Supplementary Note: Paired side-chain changes in an antibody Fv against a Se/S carrier protein-like domain

The target is a putative Se/S carrier protein-like domain-containing protein from Eubacteriales, with this sequence: MKQSRMILCRSQSEALLLSRKLSACGIDARLARPPRSPKVRSCSWGLEIETQASDWAADCLADMPPDVWSWEDGG
The starting antibody Fv, with each chain numbered sequentially from its first residue, is: VH: EVQLVESGPALVKPTQTLTLTCSFSGFSLSTDGIRVSWIRQPPGKALEWLALIFINESNVYITYSSSLKTRLTISKDTSKSQVVLTMTNMDPVDTATYYCARIERDPVTRKLYIDLWGRGTLVTVSS VL: QPVLTQPPSASGTPGQRVTISCSGSSSNIGANTVSWYQQVPGTAPKLLIYGNNKRPSGVPDRFSGSKSATSASLAISGLQSEDEADYYCAARDDSFPFRWVFGGGTKLTVL

Predicted complex (target, then binder):
């Protein structure tokens, strides 16, 4: 069982924006490069959060268009 | 099967604290996440959102209307089937029907919406 | 003042099509989906439309919704006397996490 989970963002600037939104909801997110995979674009960045905060994070980011972020593990 | 029932006093004096309870039924002891909002409607006026609580097995997350947040406290009690709203320093302008409501997330768009309302409870604030 | 603007009233005769507008801003309707609620006086609001244009089970297909830019519209075709109610639009507003904003409501009269 994983203790942390990654949100994939399209760019570093979007990851920083989403990190600030998550912080406003009380979620600590660590900026990181995602693991290499066929689904990860070269400009992608990640935000690591605690797995138990997944649903709250999704609610916190619900304002964002669906294509701005996704779960690295496929959701 | 899920029902929301508000309970609390019908009459409150100015400056007193209002305590309202939202009870769920048709919900198992499982730890599926629940989103509950409190919303009020003054007589003949528009709906006003007050607060939201998200509850899962390990965590509770809360947010408040910015204009009212110094007066509001939302919590769950020791039972996972109840949510409590407390509002301090009541004033006659706070006379309203108070609703609890369930919030769902659309799995396609990920957007939140209110899908189920309780029947409401009228609270009158009067000397 | 409600954050979303609706006409305070609308009317129609049985069988007609009526539309109710809802005007917001880039931070609410522009960024979020719109939901619509029917409130018969003395009762709780009932969900009619969510996700701009989706009907939950049990809502007749004569109710439809749409959104364009920062505005939304509820349409009621084949108007019936039981449609006489107040109608509210609602959306989240991204100026503050989880903030919900509502229209002032439209009182629909069936003549």
């Amino acid at each position: 069982m994983k203790q942390s989970r990654m949100i994939l963002c399209r760019s570093q600037s979007e990851a920083l924006l989403l990190s600030r939104k998550l912080s406003a909801c009380g979620i600590d997110a660590r900026l990181a490069r995602p693991p290499r995979s066929p689904k990860v674009r070269s400009c992608s960045w990640g935000l690591e959060i605690e797995t138990q905060a997944s649903d709250w994070a999704a609610d916190c980011l619900a304002d964002m268009p669906p294509d701005v972020w996704s779960w690295e593990d496929g959701g | 099967e899920v029902q929301l029932v508000e309970s609390g006093p019908a009459l409150v004096k100015p400056t007193q604290t209002l305590t309202l309870t939202c009870s769920f039924s048709g919900f198992s002891l499982s730890t599926d996440g629940i989103r509950v909002s409190w919303i009020r409607q003054p007589p003949g006026k528009a709906l006003e959102w007050l607060a939201l609580i998200f509850i899962n097995e390990s965590n509770v997350y809360i947010t408040y209307s910015s204009s009212l947040k110094t007066r509001l406290t939302i919590s769950k009690d020791t039972s996972k089937s109840q949510v409590v709203l407390t509002m301090t320093n009541m004033d006659p302008v706070d006379t309203a029907t108070y609703y609890c409501a369930r919030i769902e997330r659309d799995p396609v768009t990920r957007k939140l919406y209110i899908d189920l309302w309780g029947r409401g409870t009228l609270v009158t604030v009067s000397s | 003042q409600p954050v979303l603007t609706q006409p305070p009233s609308a009317s129609g005769t049985p069988g007609q099509r009526v539309t109710i507008s809802c005007s917001g801003s880039s931070s609410n309707i522009g960024a979020n989906t719109v939901s619509w609620y029917q409130q018969v006086p003395g009762t709780a609001p009932k969900l009619l439309i969510y996700g701009n244009n989706k009907r939950p089970s049990g809502v007749p297909d004569r109710f439809s919704g749409s959104k364009s830019a920062t505005s939304a519209s509820l349409a009621i075709s084949g108007l019936q006397s039981e449609d006489e109610a107040d109608y509210y639009c609602a959306a989240r507003d991204d100026s503050f996490p989880f903030r919900w904003v509502f229209g002032g409501g439209t009182k629909l009269t069936v003549l």
Nothing here has been tested at the bench; the structures, and every effect on binding, are a model's predictions.

1. The first mutant combines heavy-chain tyrosine 61 to isoleucine with heavy-chain leucine 112 to histidine. It is far less likely to bind, by the model, and the starting design remains the parent sequence. In the parent, Tyr61 in CDR-H2 rests against the target's Trp56, while Leu112 in CDR-H3 covers the target's Asp59 and Ala62. The mutant has no reliably predicted pose, so its new contacts cannot be read. One plausible reason is that isoleucine gives up the aromatic, polar character of tyrosine while histidine puts a polar ring where a greasy side chain sat; the pair does not show which matters more.

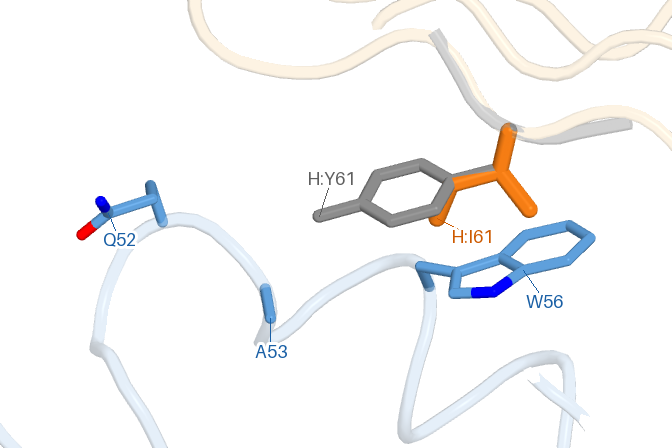
Heavy-chain tyrosine 61 to isoleucine, laid onto the parent pose, with the old side chain in gray, the new one in orange and target residues Gln52, Ala53 and Trp56 in blue. In every panel, a dashed line is a polar contact in that particular model; the description keeps to bonds found in a majority of the models.

2. The second mutant carries heavy-chain phenylalanine 54 to asparagine and light-chain arginine 99 to valine. By the model it is about as likely to bind as the parent sequence, and neither change is kept. Phe54, in CDR-H2, lies against the target's Asp55 and Trp56. Asn54 stays against Trp56, loses Asp55 and gains a hydrogen bond to Asp59. Light-chain residue 99, in CDR-L3, has no steady target contact in either form. Elsewhere, heavy-chain Arg35 adds a salt bridge with Asp55 and heavy-chain Arg105 reaches Ala58, while light-chain Asp94 moves away from Asp63. The polar gain at position 54 may roughly offset the lost aromatic contact.

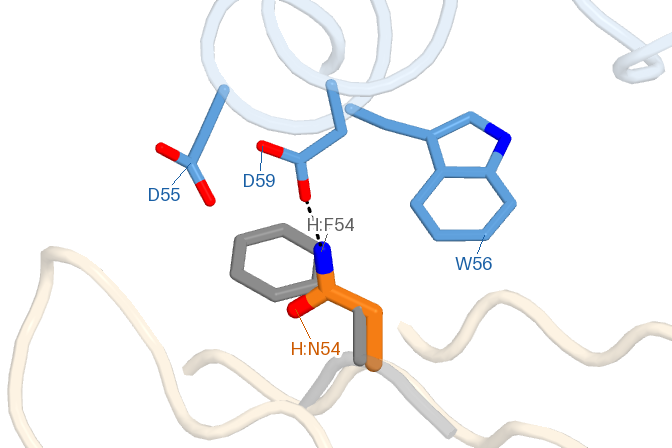
Heavy-chain phenylalanine 54 to asparagine, shown with target residues Asp55, Trp56 and Asp59.

3. Heavy-chain tyrosine 61 to aspartate is paired here with light-chain alanine 31 to glycine. The mutant is far less likely to bind, by the model, and the parent sequence stands. Tyr61 again supplies the contact with the target's Trp56, whereas Ala31, in CDR-L1, only grazes Asp63. No dependable pose emerges for the mutant. Aspartate replaces an aromatic ring with a negative charge, probably a poor exchange on a target surface rich in aspartates, although the glycine change is not tested separately.

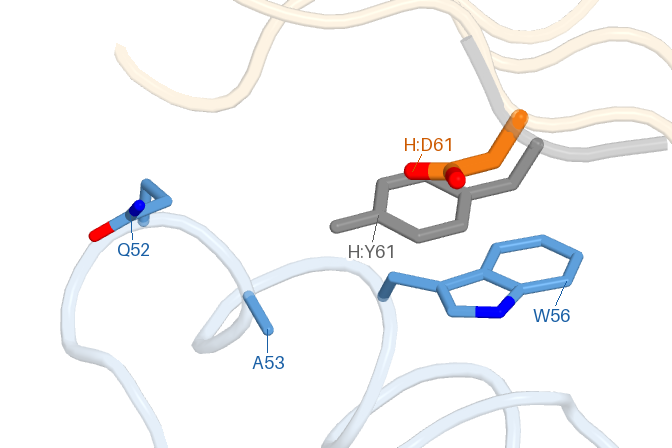
Heavy-chain tyrosine 61 to aspartate, laid onto the parent pose, with target residues Gln52, Ala53 and Trp56.

4. Two heavy-chain changes follow: arginine 35 to valine and leucine 52 to glutamine. Together they make the mutant far less likely to bind, by the model, so both are dropped. In the parent sequence, Arg35 in CDR-H1 forms a salt bridge with the target's Asp59, and Leu52 in CDR-H2 sits against Trp56. The mutant's placement is too uncertain to show what replaces these contacts. Valine cannot form a salt bridge and glutamine is more polar than leucine, so either loss could contribute.

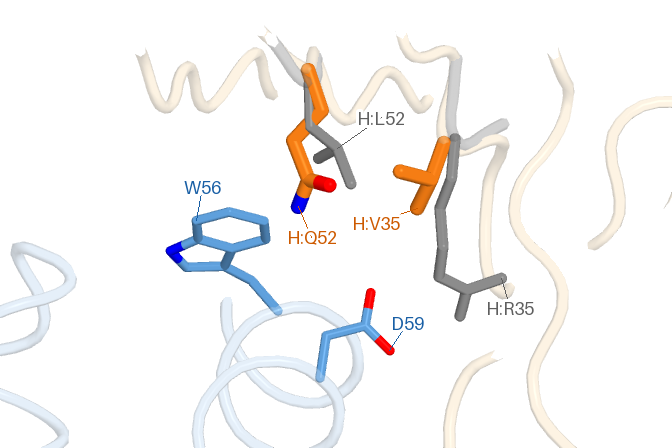
Heavy-chain arginine 35 to valine and leucine 52 to glutamine, laid onto the parent pose, with target residues Trp56 and Asp59.

5. Heavy-chain arginine 105 to leucine and arginine 110 to lysine both fall in CDR-H3. This mutant is far less likely to bind, by the model, and the parent sequence is unchanged. Arg105 bridges the target's Asp55 and Asp59 through salt bridges, while Arg110 lies against Trp69. The model finds no trustworthy arrangement for the mutant. Loss of the positive charge at 105 is a likely contributor, since leucine cannot pair with aspartate; lysine keeps the charge at 110, and its own share of the loss is unknown.

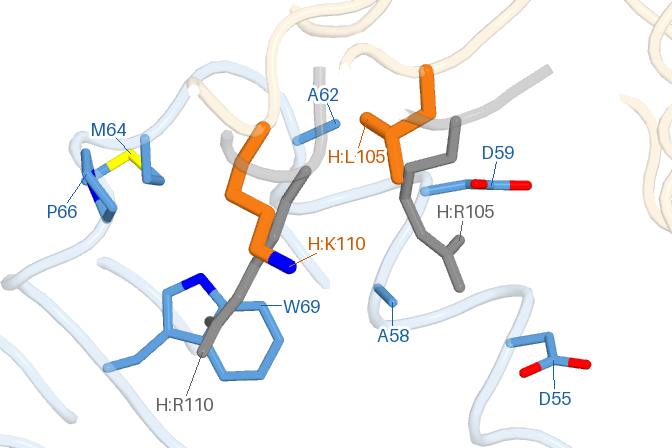
Heavy-chain arginine 105 to leucine and arginine 110 to lysine, with target residues Asp55, Ala58, Asp59, Ala62, Met64, Pro66 and Trp69.

6. Heavy-chain arginine 110 to tyrosine is joined by light-chain proline 97 to tyrosine. The mutant is less likely to bind, by the model, and neither change goes forward. Arg110 touches the target's Trp69, and Pro97, in CDR-L3, touches Cys25 on the other side of the interface. No pose of the mutant is firm enough to compare in detail. At position 97 a large aromatic side chain takes the place of a compact one, which may crowd the contact with Cys25, but the loss cannot be assigned to either site.

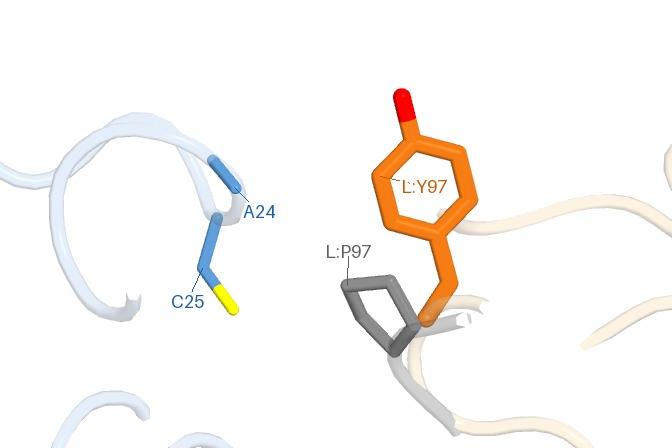
Light-chain proline 97 to tyrosine, laid onto the parent pose, with target residues Ala24 and Cys25.

7. Here heavy-chain arginine 105 becomes glutamine and light-chain aspartate 94 becomes glutamate. The result is far less likely to bind, by the model, leaving the parent sequence in place. Arg105 holds its salt bridges with the target's Asp55 and Asp59; Asp94, in CDR-L3, lies close to Asp63, where the two negative charges are unfavorable. The mutant's pose is unreliable. Glutamine is neutral and cannot replace those salt bridges, a probable factor, while glutamate retains the negative charge of aspartate.

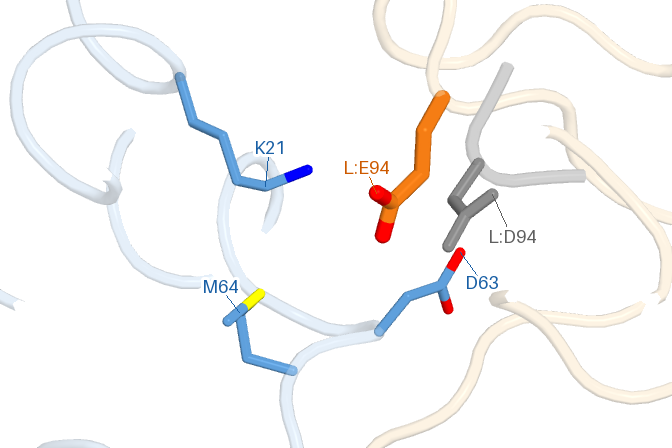
Light-chain aspartate 94 to glutamate, with target residues Lys21, Asp63 and Met64.

8. The next pair is heavy-chain phenylalanine 54 to leucine with light-chain phenylalanine 98 to tryptophan. This mutant is far more likely to bind, by the model, and both changes pass into a new parent sequence. Leu54 keeps the contact with the target's Trp56 but not the one with Asp55. Trp98, in CDR-L3, still covers Cys25, Trp56, Asp59 and Cys60, and its side chain adds a hydrogen bond to the backbone of Cys25. Heavy-chain Asn56 now bonds to Asp55 and meets Trp56, and Tyr61 bonds to the backbone of Cys25. In exchange, Leu52 leaves Trp56, Arg105 loses its salt bridge with Asp55, and Lys111 loses a hydrogen bond to the backbone of Ala62. Tryptophan's larger aromatic surface and polar group may help, but the pair does not isolate its effect.

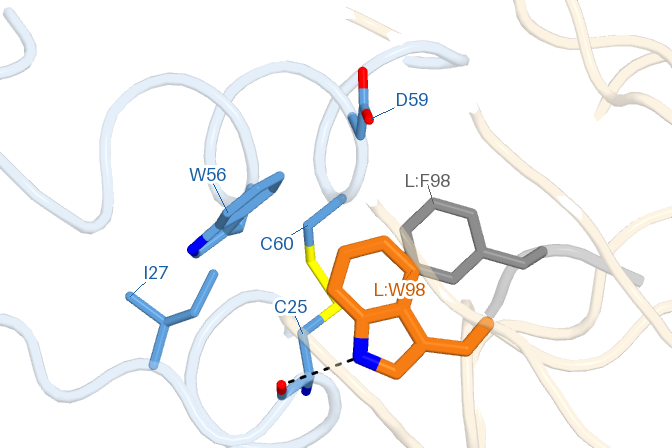
Light-chain phenylalanine 98 to tryptophan, with target residues Cys25, Ile27, Trp56, Asp59 and Cys60.

9. Heavy-chain leucine 112 to tryptophan is tested with light-chain threonine 33 to histidine. The mutant is far less likely to bind than the new parent sequence, by the model, and is set aside. Leu112 lies over the target's Asp59 and Ala62, and Thr33, in CDR-L1, uses its backbone to hydrogen-bond with Asp63. With no credible pose for the mutant, the fate of these contacts is unknown. Tryptophan is much bulkier than leucine and may not fit the same space, though histidine could also contribute.

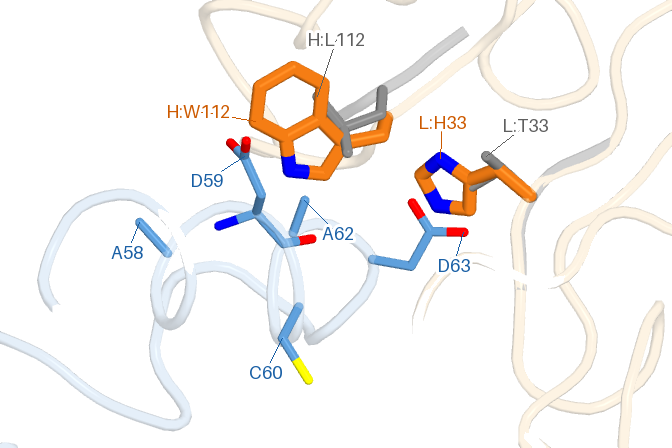
Heavy-chain leucine 112 to tryptophan and light-chain threonine 33 to histidine, laid onto the parent pose, with target residues Ala58, Asp59, Cys60, Ala62 and Asp63.

10. Heavy-chain arginine 35 to asparagine and light-chain aspartate 94 to serine come together. By the model, the mutant is far less likely to bind, and the parent sequence holds. Arg35 still has its salt bridge with the target's Asp59, and Asp94 in this parent forms one with Lys21. The model cannot place the mutant with confidence. Both replacements are uncharged, so both salt bridges are presumably lost; their separate costs remain unresolved.

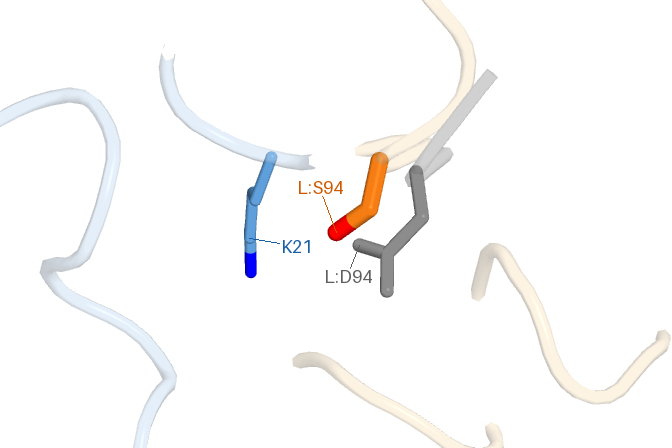
Light-chain aspartate 94 to serine, laid onto the parent pose, with target residue Lys21.

11. Two heavy-chain residues become asparagine: tyrosine 61 and lysine 111. The mutant is more likely to bind, by the model, and the parent sequence now includes both changes. Asn61 keeps contact with the target's Trp56 but gives up tyrosine's hydrogen bond to the backbone of Cys25. In CDR-H3, Lys111 bonds to the backbone of Asp63, whereas Asn111 bonds to that of Ala62. Leu52 returns to Trp56, Leu54 regains Asp55, and Asn59 bonds to the backbone of Gln52. Heavy-chain Asn56 leaves Trp56, and the light chain loses Thr33's backbone bond to Asp63 and Asp94's packing against Lys21. The regained nonpolar contacts in CDR-H2 may outweigh these losses.

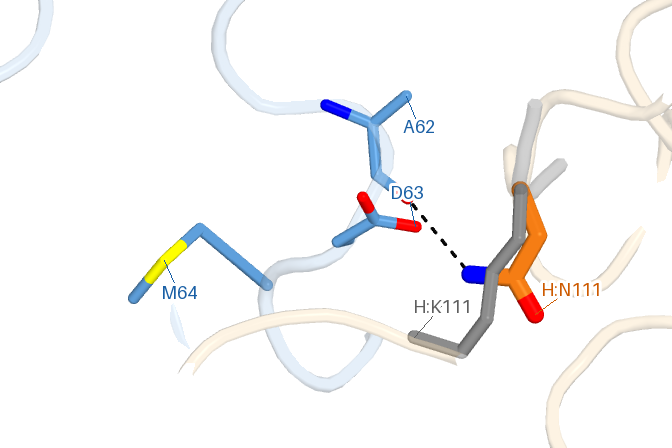
Heavy-chain lysine 111 to asparagine, with target residues Ala62, Asp63 and Met64.

12. Heavy-chain leucine 54 to glutamate is combined with heavy-chain leucine 112 to isoleucine. The mutant is less likely to bind, by the model, and the parent sequence is retained. Glu54 remains against the target's Trp56 but loses Asp55 and brings its negative charge near Asp59. Ile112 preserves contact with Asp59 and Ala62 and adds a backbone hydrogen bond to Asp63. Arg105 gains Ala62, Arg110 gains a backbone-to-backbone bond with Asp63, and Asn111 trades the backbone of Ala62 for Asp63. The light chain, however, loses Asn32's contact and Arg92's salt bridge with Asp63. Charge repulsion at position 54 is a reasonable explanation, though not an isolated one.

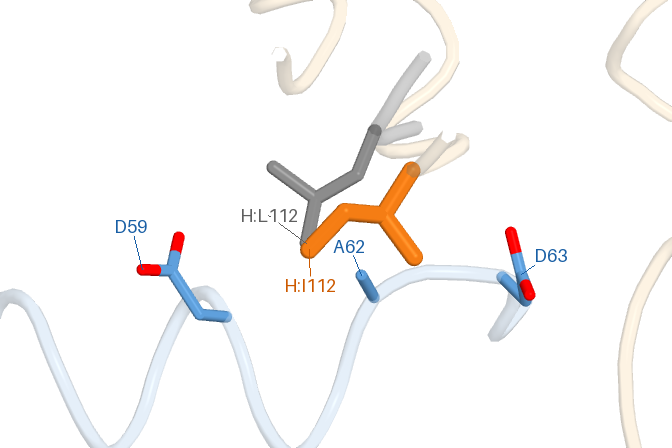
Heavy-chain leucine 112 to isoleucine, with target residues Asp59, Ala62 and Asp63.

13. Heavy-chain threonine 109 to isoleucine accompanies light-chain threonine 33 to serine. This mutant is about as likely to bind as the parent sequence, by the model, and its changes are not adopted. Residue 109, in CDR-H3, makes only marginal contact with the target's Ala62 and Met64 before and after. Ser33 keeps the hydrogen bond to Asp63 but not threonine's packing there. Light-chain Arg92 gains a bond to the backbone of Cys60, while heavy-chain Asn111 loses one to that of Ala62. Serine retains threonine's hydroxyl, which fits the small overall effect.

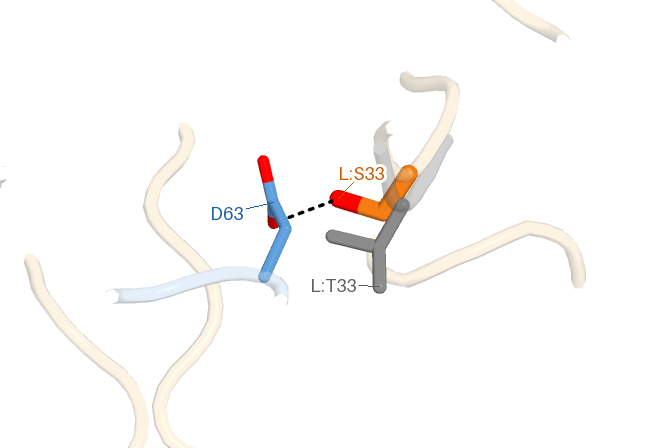
Light-chain threonine 33 to serine, with target residue Asp63.

14. The same two positions change again, heavy-chain threonine 109 to valine and light-chain threonine 33 to lysine. The mutant is more likely to bind, by the model, and both changes enter the parent sequence. Val109 has no steady target contact. Lys33 hydrogen-bonds to the target's Asp63 through its backbone, replacing the side-chain bond and packing of threonine. Arg105 gains Ala62; Arg110 shifts its bonding from the backbone of Pro66 to that of Met64 and packs there. Asn111 loses its bond to the backbone of Ala62, and Leu112 leaves Ala62. Lysine's positive charge may suit the acidic surroundings, but no direct side-chain contact confirms this.

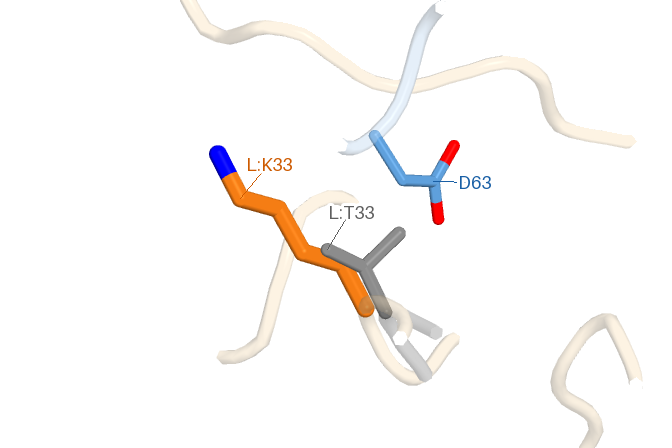
Light-chain threonine 33 to lysine, with target residue Asp63.

15. Heavy-chain leucine 54 to phenylalanine restores the starting residue, alongside heavy-chain leucine 112 to arginine. The mutant is far less likely to bind, by the model, and the parent sequence is kept. Leu54 touches the target's Asp55 and Trp56; Leu112 covers Asp59 and hydrogen-bonds to Asp63 through its backbone. The mutant's pose cannot be trusted. Since phenylalanine is tolerated at 54 in the starting design, the long, charged arginine at 112 is the likelier problem, but this remains an inference.

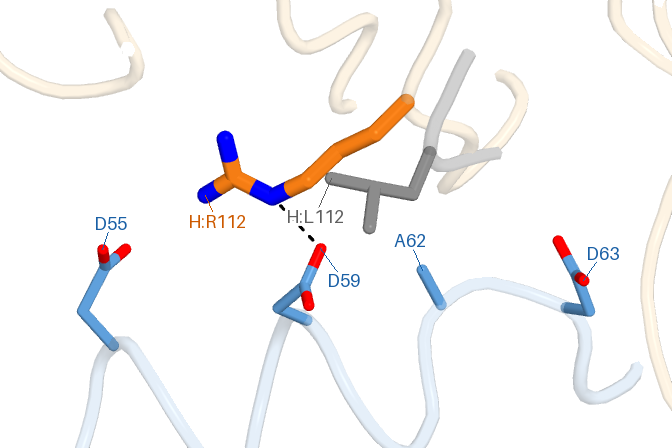
Heavy-chain leucine 112 to arginine, with target residues Asp55, Asp59, Ala62 and Asp63.

16. Heavy-chain arginine 110 to glycine is paired with light-chain tryptophan 98 to phenylalanine. It is less likely to bind, by the model, and neither change is accepted. Arg110 bonds to the backbone of the target's Met64 and Trp69 and packs along Met64, Pro65, Pro66 and Trp69; Gly110 has only slight contact with Ala62, Asp63 and Met64. Phe98 covers the same four residues as Trp98 but lacks the hydrogen bond to the backbone of Cys25. Light-chain Pro97 also leaves Lys21. Glycine has no side chain to span this surface, a likely but not separate cause.

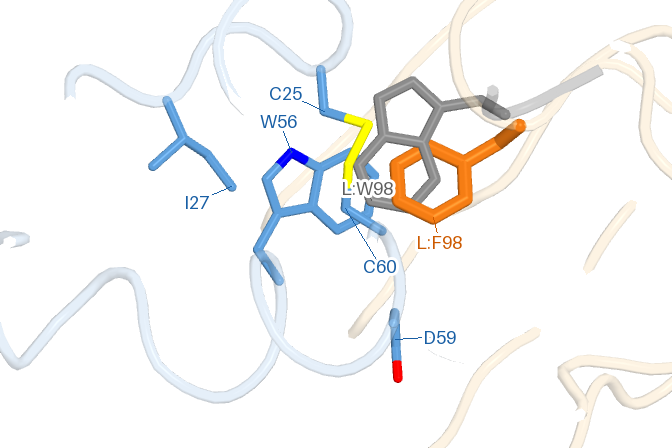
Light-chain tryptophan 98 to phenylalanine, with target residues Cys25, Ile27, Trp56, Asp59 and Cys60.

17. Heavy-chain asparagine 111 to arginine joins light-chain tryptophan 98 to histidine. The mutant is far less likely to bind, by the model, and the parent sequence remains. Arg111 bonds to the backbone of the target's Ala62 and Asp63 and packs against Asp63, so this site is not short of contacts. His98 retains Trp56, Asp59 and Cys60 but loses Cys25 altogether. Arg105 exchanges contact with Ala62 for a bond to the backbone of Ala58, Arg110 moves from Met64 toward Pro66, and Leu112 regains Ala62. Histidine's smaller, more polar ring may be a weaker match than tryptophan.

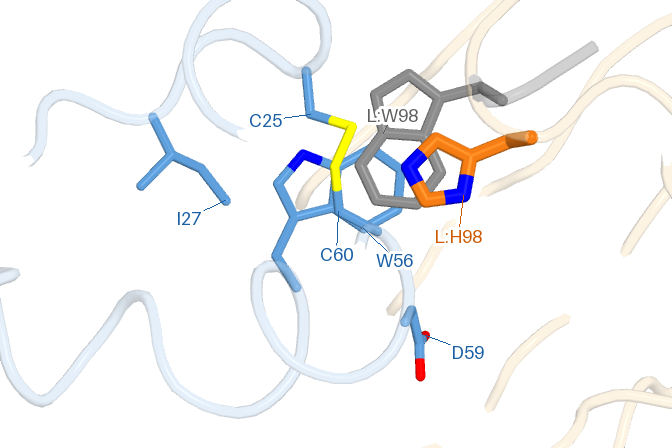
Light-chain tryptophan 98 to histidine, with target residues Cys25, Ile27, Trp56, Asp59 and Cys60.

18. Heavy-chain asparagine 111 to lysine restores another starting residue, with light-chain asparagine 32 to histidine beside it. By the model the mutant is far less likely to bind, and both changes are rejected. Asn111 pairs backbone to backbone with the target's Ala62 and bonds to Asp63; Lys111 bonds to the backbone of Ala62, Asp63 and Met64. His32, in CDR-L1, stays against Asp63 as Asn32 does. Arg105 loses Ala62, Arg110 moves from Met64 to Pro66, and Leu112 gains Ala62. These contacts do not explain so large a drop.

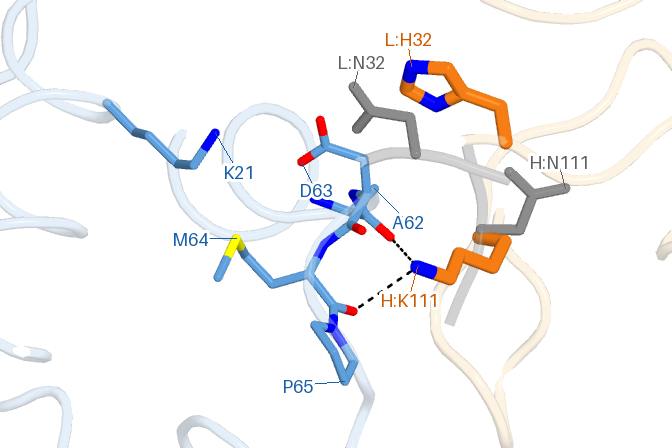
Heavy-chain asparagine 111 to lysine and light-chain asparagine 32 to histidine, with target residues Lys21, Ala62, Asp63, Met64 and Pro65.

The best design overall is the mutant of paragraph 14, which the model rates far more likely to bind than the starting Fv. It carries leucine 54, asparagine 61, valine 109 and asparagine 111 in the heavy chain, and lysine 33 and tryptophan 98 in the light chain: VH: EVQLVESGPALVKPTQTLTLTCSFSGFSLSTDGIRVSWIRQPPGKALEWLALILINESNVNITYSSSLKTRLTISKDTSKSQVVLTMTNMDPVDTATYYCARIERDPVVRNLYIDLWGRGTLVTVSS VL: QPVLTQPPSASGTPGQRVTISCSGSSSNIGANKVSWYQQVPGTAPKLLIYGNNKRPSGVPDRFSGSKSATSASLAISGLQSEDEADYYCAARDDSFPWRWVFGGGTKLTVL

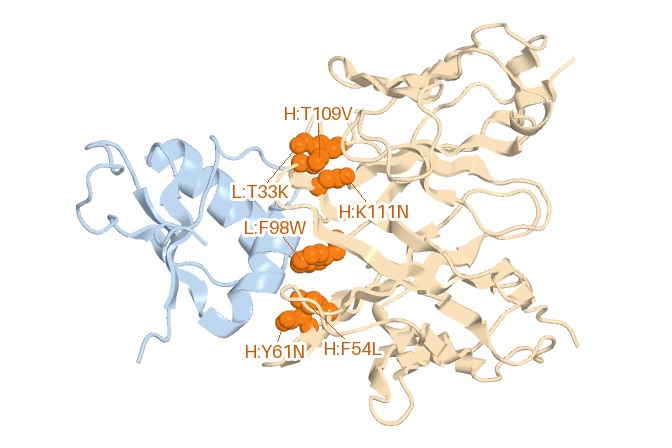
The whole final complex, with the target in pale blue, the binder in pale orange and the side chains that differ from the start as orange spheres.

Taken together, the predictions favor a binder that matches an acidic, partly greasy surface. Heavy-chain positions 35 and 105 carry arginines that pair with the target's Asp55 and Asp59, and every mutant with an uncharged residue at either site fares far worse, always alongside a second change. Arginine also looks best at heavy-chain 110, where it spans Met64 to Trp69; lysine, tyrosine and glycine all accompany losses.

Around the target's Trp56, leucine suits heavy-chain positions 52 and 54, and a neutral polar residue, tyrosine or asparagine, suits 61. Negative charge is best avoided at 54 and 61. Heavy-chain 112 seems to want a compact nonpolar side chain: histidine, tryptophan and arginine all coincide with large losses, while isoleucine keeps the contacts in a mutant that glutamate 54 may have weakened. Asparagine is favored over lysine or arginine at 111, for reasons the contacts leave open.

In the light chain, tryptophan 98 is the favored aromatic cover for Cys25, Trp56, Asp59 and Cys60, with phenylalanine and histidine both appearing in weaker mutants. Aspartate 94 can pair with Lys21, proline 97 offers a compact contact near Cys25, and lysine is favored at 33, beside Asp63. Because every mutant combines two changes, these preferences are best treated as predictions to be tested one position at a time.